Researcher: The site on this DUF806 family protein mixes greasy loop side chains with charged groups and exposed backbone. A binder has to cover the former without leaving the latter short of partners. Our starting point is a 93-residue minibinder.

Target sequence: MTVAKQVVDALNSANIEGLGKAYSFLIPASSLNSETKALIAVSEVMQMPTEHGSNTYNQIDQRIQIKICYPKSGQINADDFENSISSFFMRENWLRQTDSGHYIDEQGRIEIDLFFKRRN

Starting binder: GKIGEIEEAEVIVKPKKGLSERYIQSVINLAKAFNKESREDLIAPPTLKKGEYIKKKNTVKLTFRYKVGDEESEKERKSFFKAMRRFLKQQLQ

Structure prediction before any mutation:
């Protein structure tokens, strides 16, 4: 089971206000068309090593990308939801990194990519 | 293509210079895992047939097999390939 799948399962069990469902890697198109809550896709981001080896010695860095897709209905306050998502991750010892900023997808929905890092 | 037919597609990315083969193979293995895990949520997801790093050309090539479907599943498939290409670029470039 990948870290991304573990995160997906945890998100779907956390009962976070405004979250419809989290998915591994890609949000199904059918879910986007029918959902009135925020949807999430979780991906892993590998840390690129230097030519001489892996990341830092004796540490395993885990990095994930969280793509949030907001419904067109406009019922979700993005700031509040993103704070709730960040609080969920910080309780699990994830550190929030620079995000993508909000952008509009091809269907006119607002999206944002959040990034988190955790040392295990 | 014709609905129901099996087709193939390739996703090709050139890694940044200086990456180790071990790191590149780890990225390929993670792409395989993401393909496997995303299948549970997609109607007719592509299947990764082969992932390889071609050292002589400094090229990562993933070959996917998929069944041609209706308009909705074709959009989903194109979105999958776009996401997979973005994933590879983020890890390798």
């Amino acid at each position: 089971m990948t870290v991304a799948k573990q995160v997906v399962d945890a998100l779907n069990s956390a009962n976070i206000e405004g979250l419809g469902k989290a998915y591994s890697f890609l949000i199904p198109a059918s879910s986007l068309n029918s959902e009135t809550k925020a949807l999430i896709a979780v991906s892993e981001v590998m840390q690129m090593p230097t030519e001489h080896g892996s990341n830092t010695y004796n540490q395993i860095d885990q990095r994930i990308q969280i793509k949030i897709c907001y419904p067109k209905s406009g019922q979700i306050n993005a700031d509040d939801f993103e704070n709730s998502i960040s609080s969920f991750f910080m309780r699990e010892n994830w550190l929030r990194q620079t995000d993508s900023g909000h952008y509009i997808d091809e269907q006119g929905r607002i999206e944002i990519d959040l990034f988190f890092k955790r040392r295990n | 293509g014709k609905i129901g037919e099996i087709e193939e597609a390739e996703v090709i990315v050139k890694p940044k210079k200086g990456l180790s083969e071990r790191y590149i193979q780890s990225v390929i293995n993670l792409a395989k895992a993401f393909n496997k895990e995303s299948r549970e949520d997609l109607i007719a997801p592509p299947t990764l047939k082969k992932g390889e790093y071609i050292k002589k050309k400094n090229t990562v090539k993933l070959t996917f097999r998929y069944k041609v479907g209706d308009e909705e599943s074709e959009k989903e498939r194109k979105s999958f390939f776009k996401a997979m290409r973005r994933f590879l670029k983020q890890q390798l470039q």

What kind of evidence do we have?

Modeller: Every structure and binding outcome here comes from a computer prediction, and none from an experiment. In the starting model, the binder meets the target mainly through two helices. Each trial is compared with the running best.

Researcher: What does p.Glu40Phe, in the binder's first helix, do?

Modeller: Predicted binding is much weaker. Glu40 forms a salt bridge with target Lys5, whereas phenylalanine finds no stable partner. The binder also shifts, and its Lys16 and Leu19 leave target Met48. The charge pair probably helps hold the binder in register, and glutamate stays.

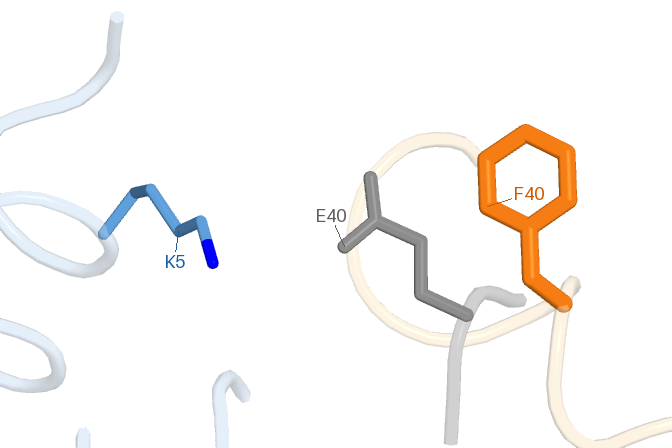
The p.Glu40Phe site, with the old side chain in gray, the new one in orange and target Lys5 in blue. Only one of the repeated predictions is pictured each time, with dashes for its possible hydrogen bonds; the text follows the consensus of the predictions, so the two can differ.

Researcher: And p.Tyr23Phe, in the same helix?

Modeller: It strengthens predicted binding and becomes the running best. Tyrosine lies against target Met46, Met48 and Pro49, and phenylalanine keeps both methionines. Elsewhere, binder Gln91 gains a hydrogen bond to the backbone of target Glu44, though a few packing contacts go. A ring without the hydroxyl plausibly suits this nonpolar patch better.

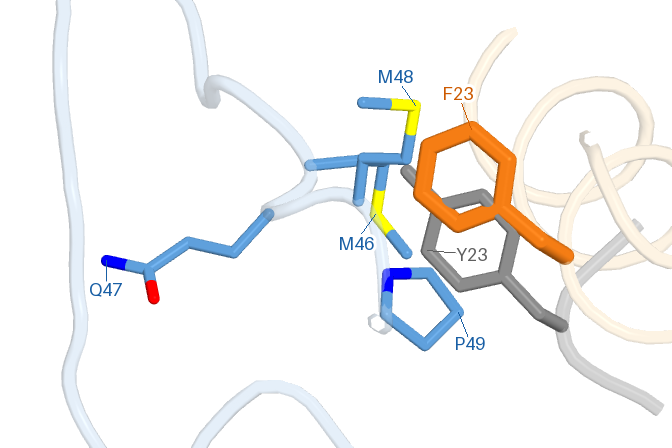
Binder p.Tyr23Phe beside target Met46, Gln47, Met48 and Pro49.

Researcher: How does p.Gln91Ile fare, in the second helix?

Modeller: Binding is predicted to be far weaker, so it is dropped. Glutamine hydrogen-bonds to the backbone of target Glu44 and Met46, while isoleucine only grazes those residues. A hydrocarbon side chain cannot replace the bonds of an amide, which is the likely cost.

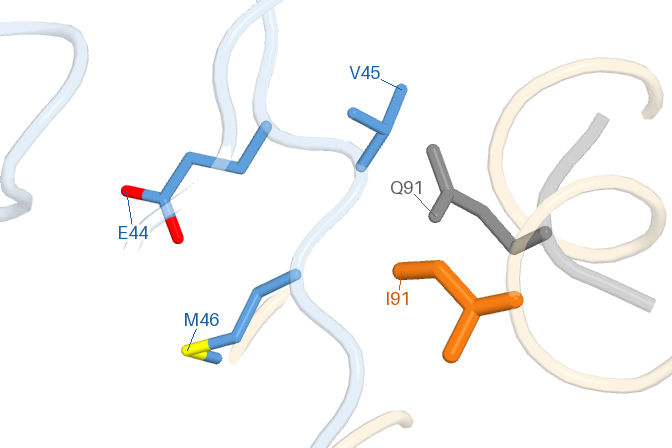
Binder p.Gln91Ile with target Glu44, Val45 and Met46.

Researcher: What about p.Gln91Val?

Modeller: This trial also gives much weaker predicted binding. Valine does settle against target Val45 and Met46, but the backbone hydrogen bonds are again missing. Together, the two substitutions suggest that nonpolar contact is a poor exchange for those bonds. Gln91 stays.

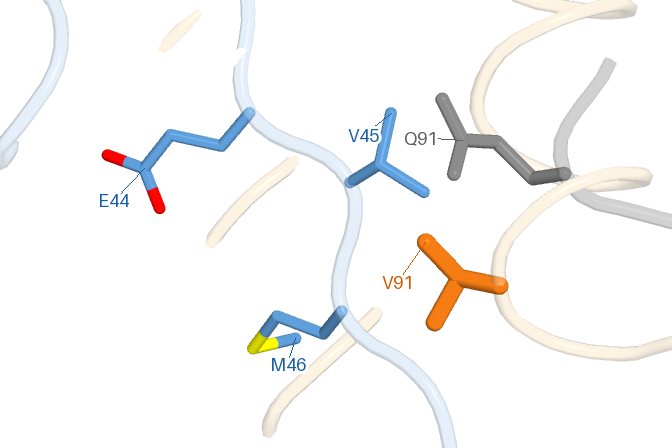
Target Glu44, Val45 and Met46 around binder p.Gln91Val.

Researcher: Also in the second helix, what comes of p.Ala83Trp?

Modeller: Modelled binding is far weaker, and the substitution is set aside. Alanine just brushes target Leu26. Tryptophan rests on target Phe25 and hydrogen-bonds to its backbone, while binder Phe34 loses target Leu26. The added contacts don't explain the loss, although such a large ring may be hard to accommodate.

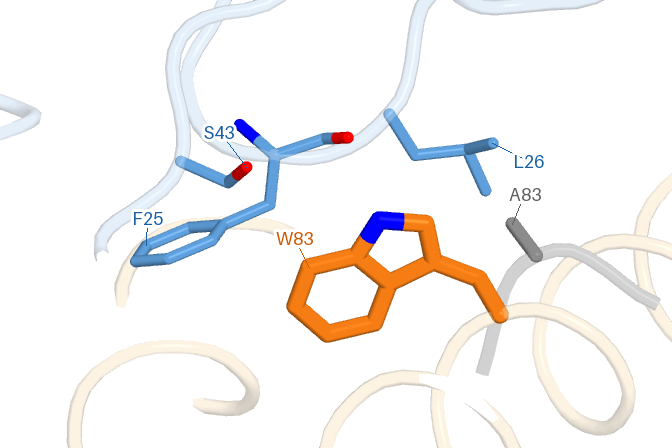
Binder p.Ala83Trp near target Phe25, Leu26 and Ser43.

Researcher: And p.Ala83Thr at that position?

Modeller: Predicted binding is stronger, so Thr83 joins Phe23 in the running best. Threonine reaches target Phe25, and binder Phe34 trades target Leu26 for Ala4, Ser43 and Glu44. My inference is that there is room for a little more than alanine, but not for anything as bulky as tryptophan.

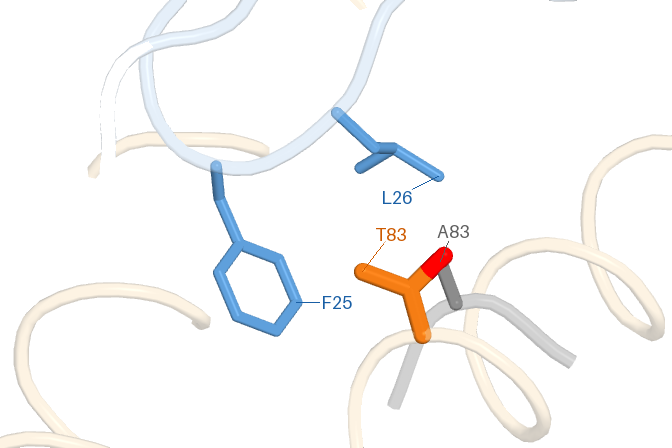
The p.Ala83Thr substitution with target Phe25 and Leu26.

Researcher: One helical turn away, what does p.Phe80Tyr do?

Modeller: It leaves predicted binding about the same, and Phe80 is retained. Phenylalanine touches target Phe25 and Leu26, tyrosine only Leu26. Meanwhile, binder Leu30 and Phe34 pick up contacts on that loop, which may compensate. The position appears to tolerate a hydroxyl on its ring.

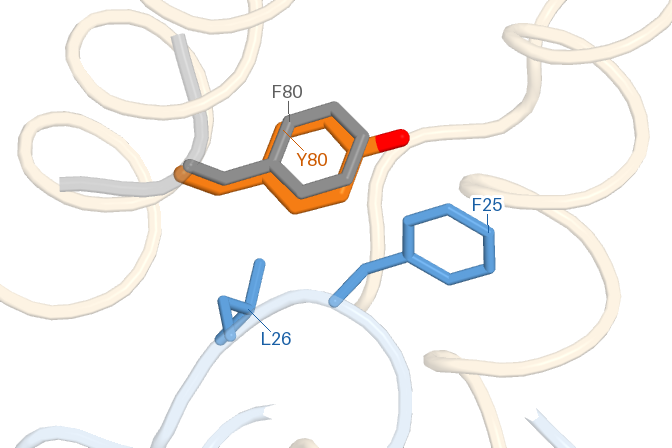
Binder p.Phe80Tyr alongside target Phe25 and Leu26.

Researcher: How about p.Phe87Lys, further along that helix?

Modeller: The prediction is much weaker binding, so Phe87 stays. Its ring sits against target Phe25. Lysine keeps that contact and adds hydrogen bonds to target Ser43 and Gln65. These probably cannot repay the loss of ring-to-ring packing and the cost of taking a charge partly out of water.

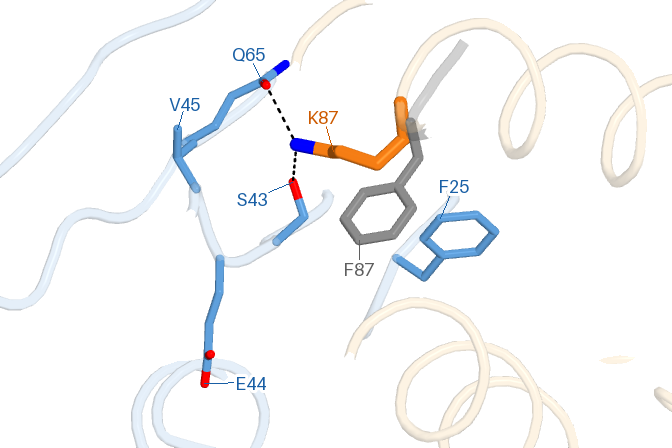
Binder p.Phe87Lys among target Phe25, Ser43, Glu44, Val45 and Gln65.

Researcher: What happens with p.Phe80Met?

Modeller: Predicted binding weakens, and methionine is not kept. Like tyrosine, it holds target Leu26 and loses Phe25, so that loss alone cannot be the explanation. Binder Glu76 also comes away from target Pro28. A flat, rigid ring may support this region better than a flexible chain.

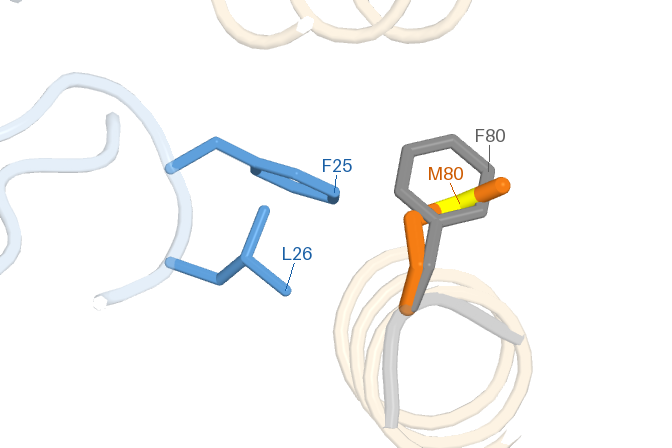
Target Phe25 and Leu26 next to binder p.Phe80Met.

Researcher: Back in the first helix, what is the effect of p.Phe23His?

Modeller: Binding is computed to be weaker. In the running best, Phe23 spans target Met46, Gln47 and Met48, but histidine meets only Met46. Its smaller, more polar ring seems a poorer cover for the methionines, and it is not carried forward.

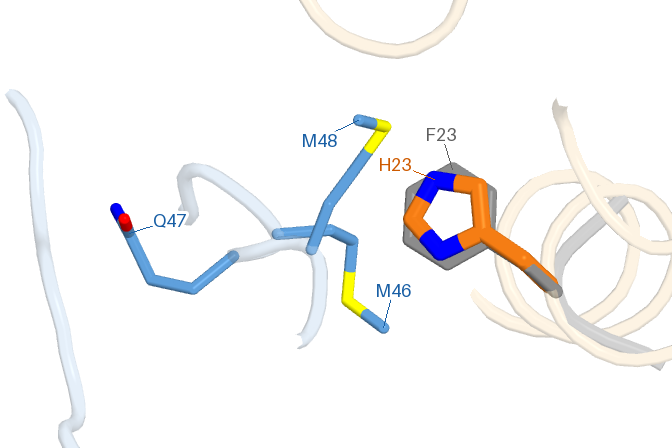
The p.Phe23His substitution with target Met46, Gln47 and Met48.

Researcher: And p.Phe23Leu?

Modeller: Again, predicted binding is weaker. Leucine keeps target Met46 and reaches Tyr57, but gives up Gln47 and Met48. Binder Gln91 also loses its bond to the backbone of target Glu44. Being hydrophobic is apparently not enough: the variants here point to a ring that is both aromatic and nonpolar. Phe23 stays.

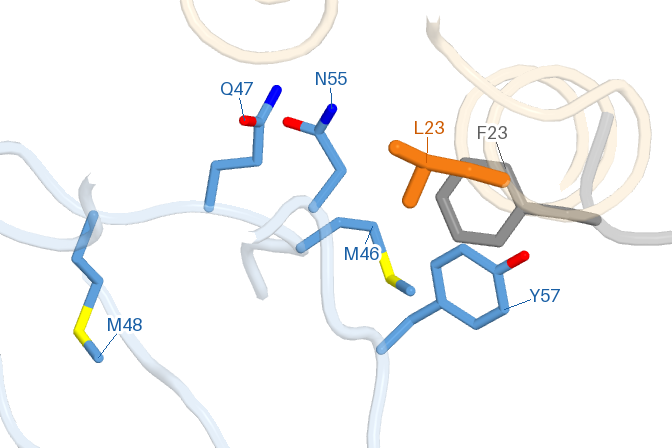
Binder p.Phe23Leu with target Met46, Gln47, Met48, Asn55 and Tyr57.

Researcher: What does the trial of p.Met84Glu, in the second helix, show?

Modeller: Much weaker predicted binding, so methionine remains. Both side chains touch target Phe25, but with glutamate, binder Phe80 loses that ring and binder Glu76 loses target Pro28. A new salt bridge between binder Asp41 and target Lys21 does not make up the difference. A carboxylate is probably costly within this hydrophobic cluster.

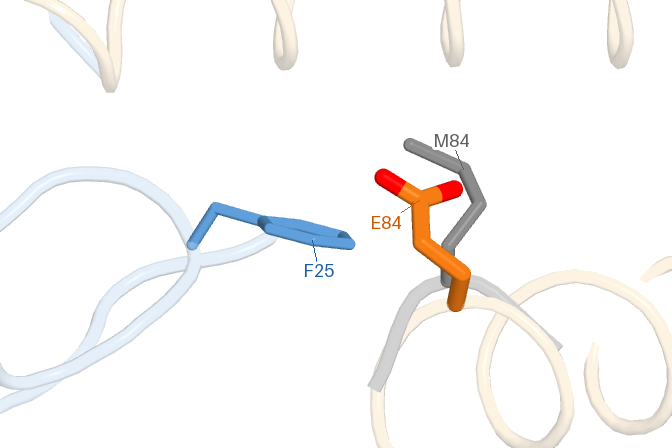
Binder p.Met84Glu beside target Phe25.

Researcher: How does p.Ser38Glu turn out, in the first helix?

Modeller: Modelled binding becomes far weaker, and Ser38 is kept. Serine lightly touches target Ser24 and Leu26, while glutamate has no lasting contact. Binder Arg39 gains bonds to the backbone of those two residues, but binder Glu37 loses contacts with target Thr2 and Lys5. The longer, charged side chain may not fit, forcing its neighbours to rearrange.

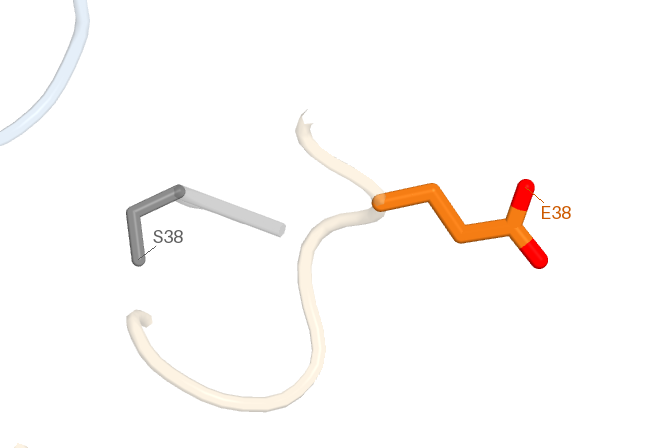
The p.Ser38Glu site, with the old binder laid onto the new pose.

Researcher: What about p.Ser79His, in the second helix?

Modeller: Predicted binding is stronger, and His79 enters the running best. Serine scarcely reaches target Leu26, whereas histidine lies against Leu26 and Ala29 and hydrogen-bonds to the backbone of Ile27. Binder Glu76 also gains a bond to the backbone of target Ala29. A ring that can both pack and hydrogen-bond seems well matched to this stretch.

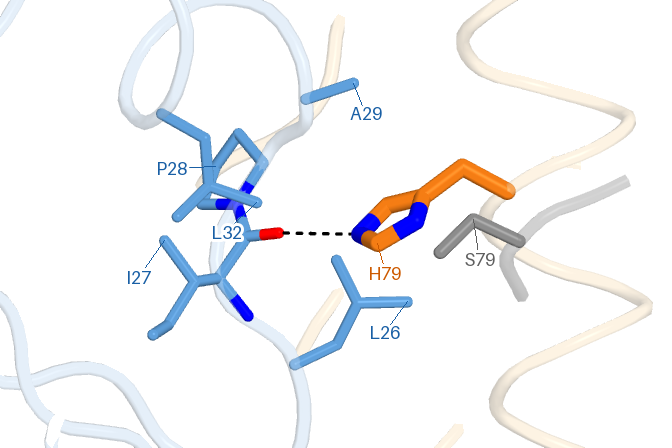
Binder p.Ser79His with target Leu26, Ile27, Pro28, Ala29 and Leu32.

Researcher: And p.Lys17Pro, in a binder loop?

Modeller: Predicted binding is essentially unchanged, so Lys17 stays. Neither residue makes a persistent contact with the target, which may be why removing the charge and restricting the backbone matter so little.

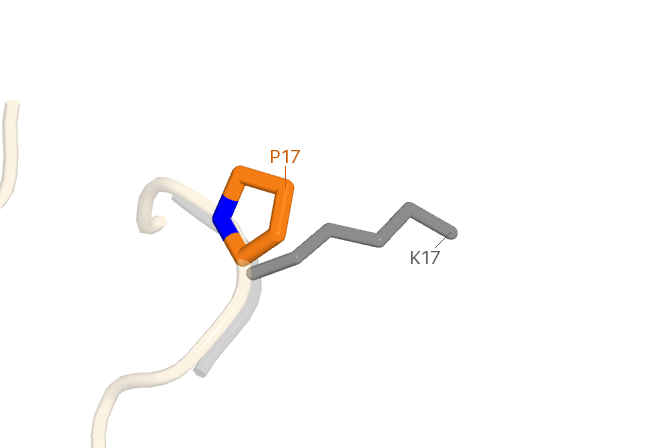
A close view of p.Lys17Pro in the binder.

Researcher: What does p.Gln90Glu do, in the second helix?

Modeller: It makes no appreciable difference to predicted binding, and Gln90 is retained. Glutamine hydrogen-bonds to target Gln65, while glutamate loses that bond and sits near the like charge of target Asp113. Both changes look unfavorable, so the contacts don't account for this tolerance.

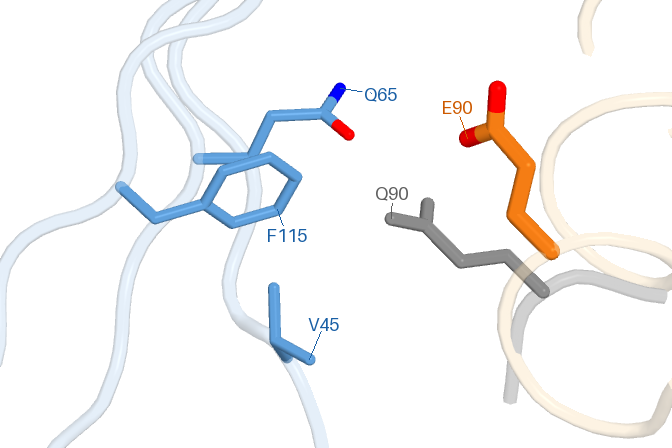
Binder p.Gln90Glu near target Val45, Gln65 and Phe115.

Researcher: Which design is best overall?

Modeller: The one carrying p.Tyr23Phe + p.Ser79His + p.Ala83Thr. Its predicted binding is much stronger than that of the start, and its interface is modelled with confidence.

Final sequence: GKIGEIEEAEVIVKPKKGLSERFIQSVINLAKAFNKESREDLIAPPTLKKGEYIKKKNTVKLTFRYKVGDEESEKERKHFFKTMRRFLKQQLQ

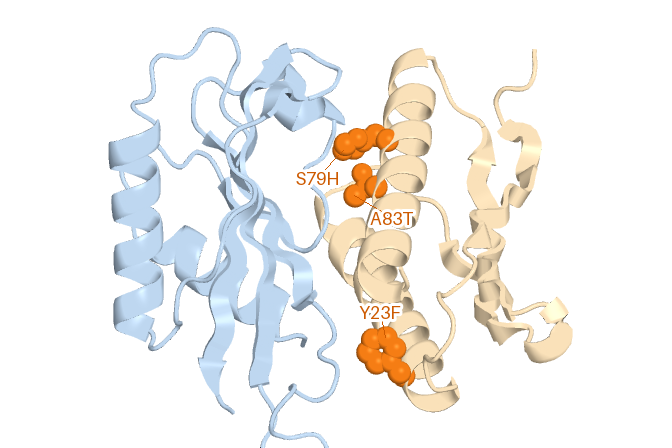
The whole final complex, with the target pale blue, the binder pale orange and the side chains of p.Tyr23Phe + p.Ser79His + p.Ala83Thr as orange spheres.

Researcher: So what does this target want from a binder?

Modeller: The predictions favor nonpolar cover for two patches. At target Met46 and Met48, phenylalanine does best of the residues tried at binder position 23, with Leu19, Val27 and Leu30 alongside. At target Phe25 and Leu26, the cover comes from binder Phe34, Phe87 and an aromatic ring at 80, with a modest side chain such as threonine at 83.

Around those patches, they favor polar groups with definite partners: binder Gln91 for the backbone of target Glu44 and Met46, binder His79 for the backbone of target Ile27, and binder Glu40 for target Lys5.

In the binder, they disfavor glutamate at 38 or 84, lysine at 87, tryptophan at 83, and hydrophobic replacements at 40 or 91. An extra hydrogen bond appears to help only when the side chain carrying it also suits its surroundings in size and polarity.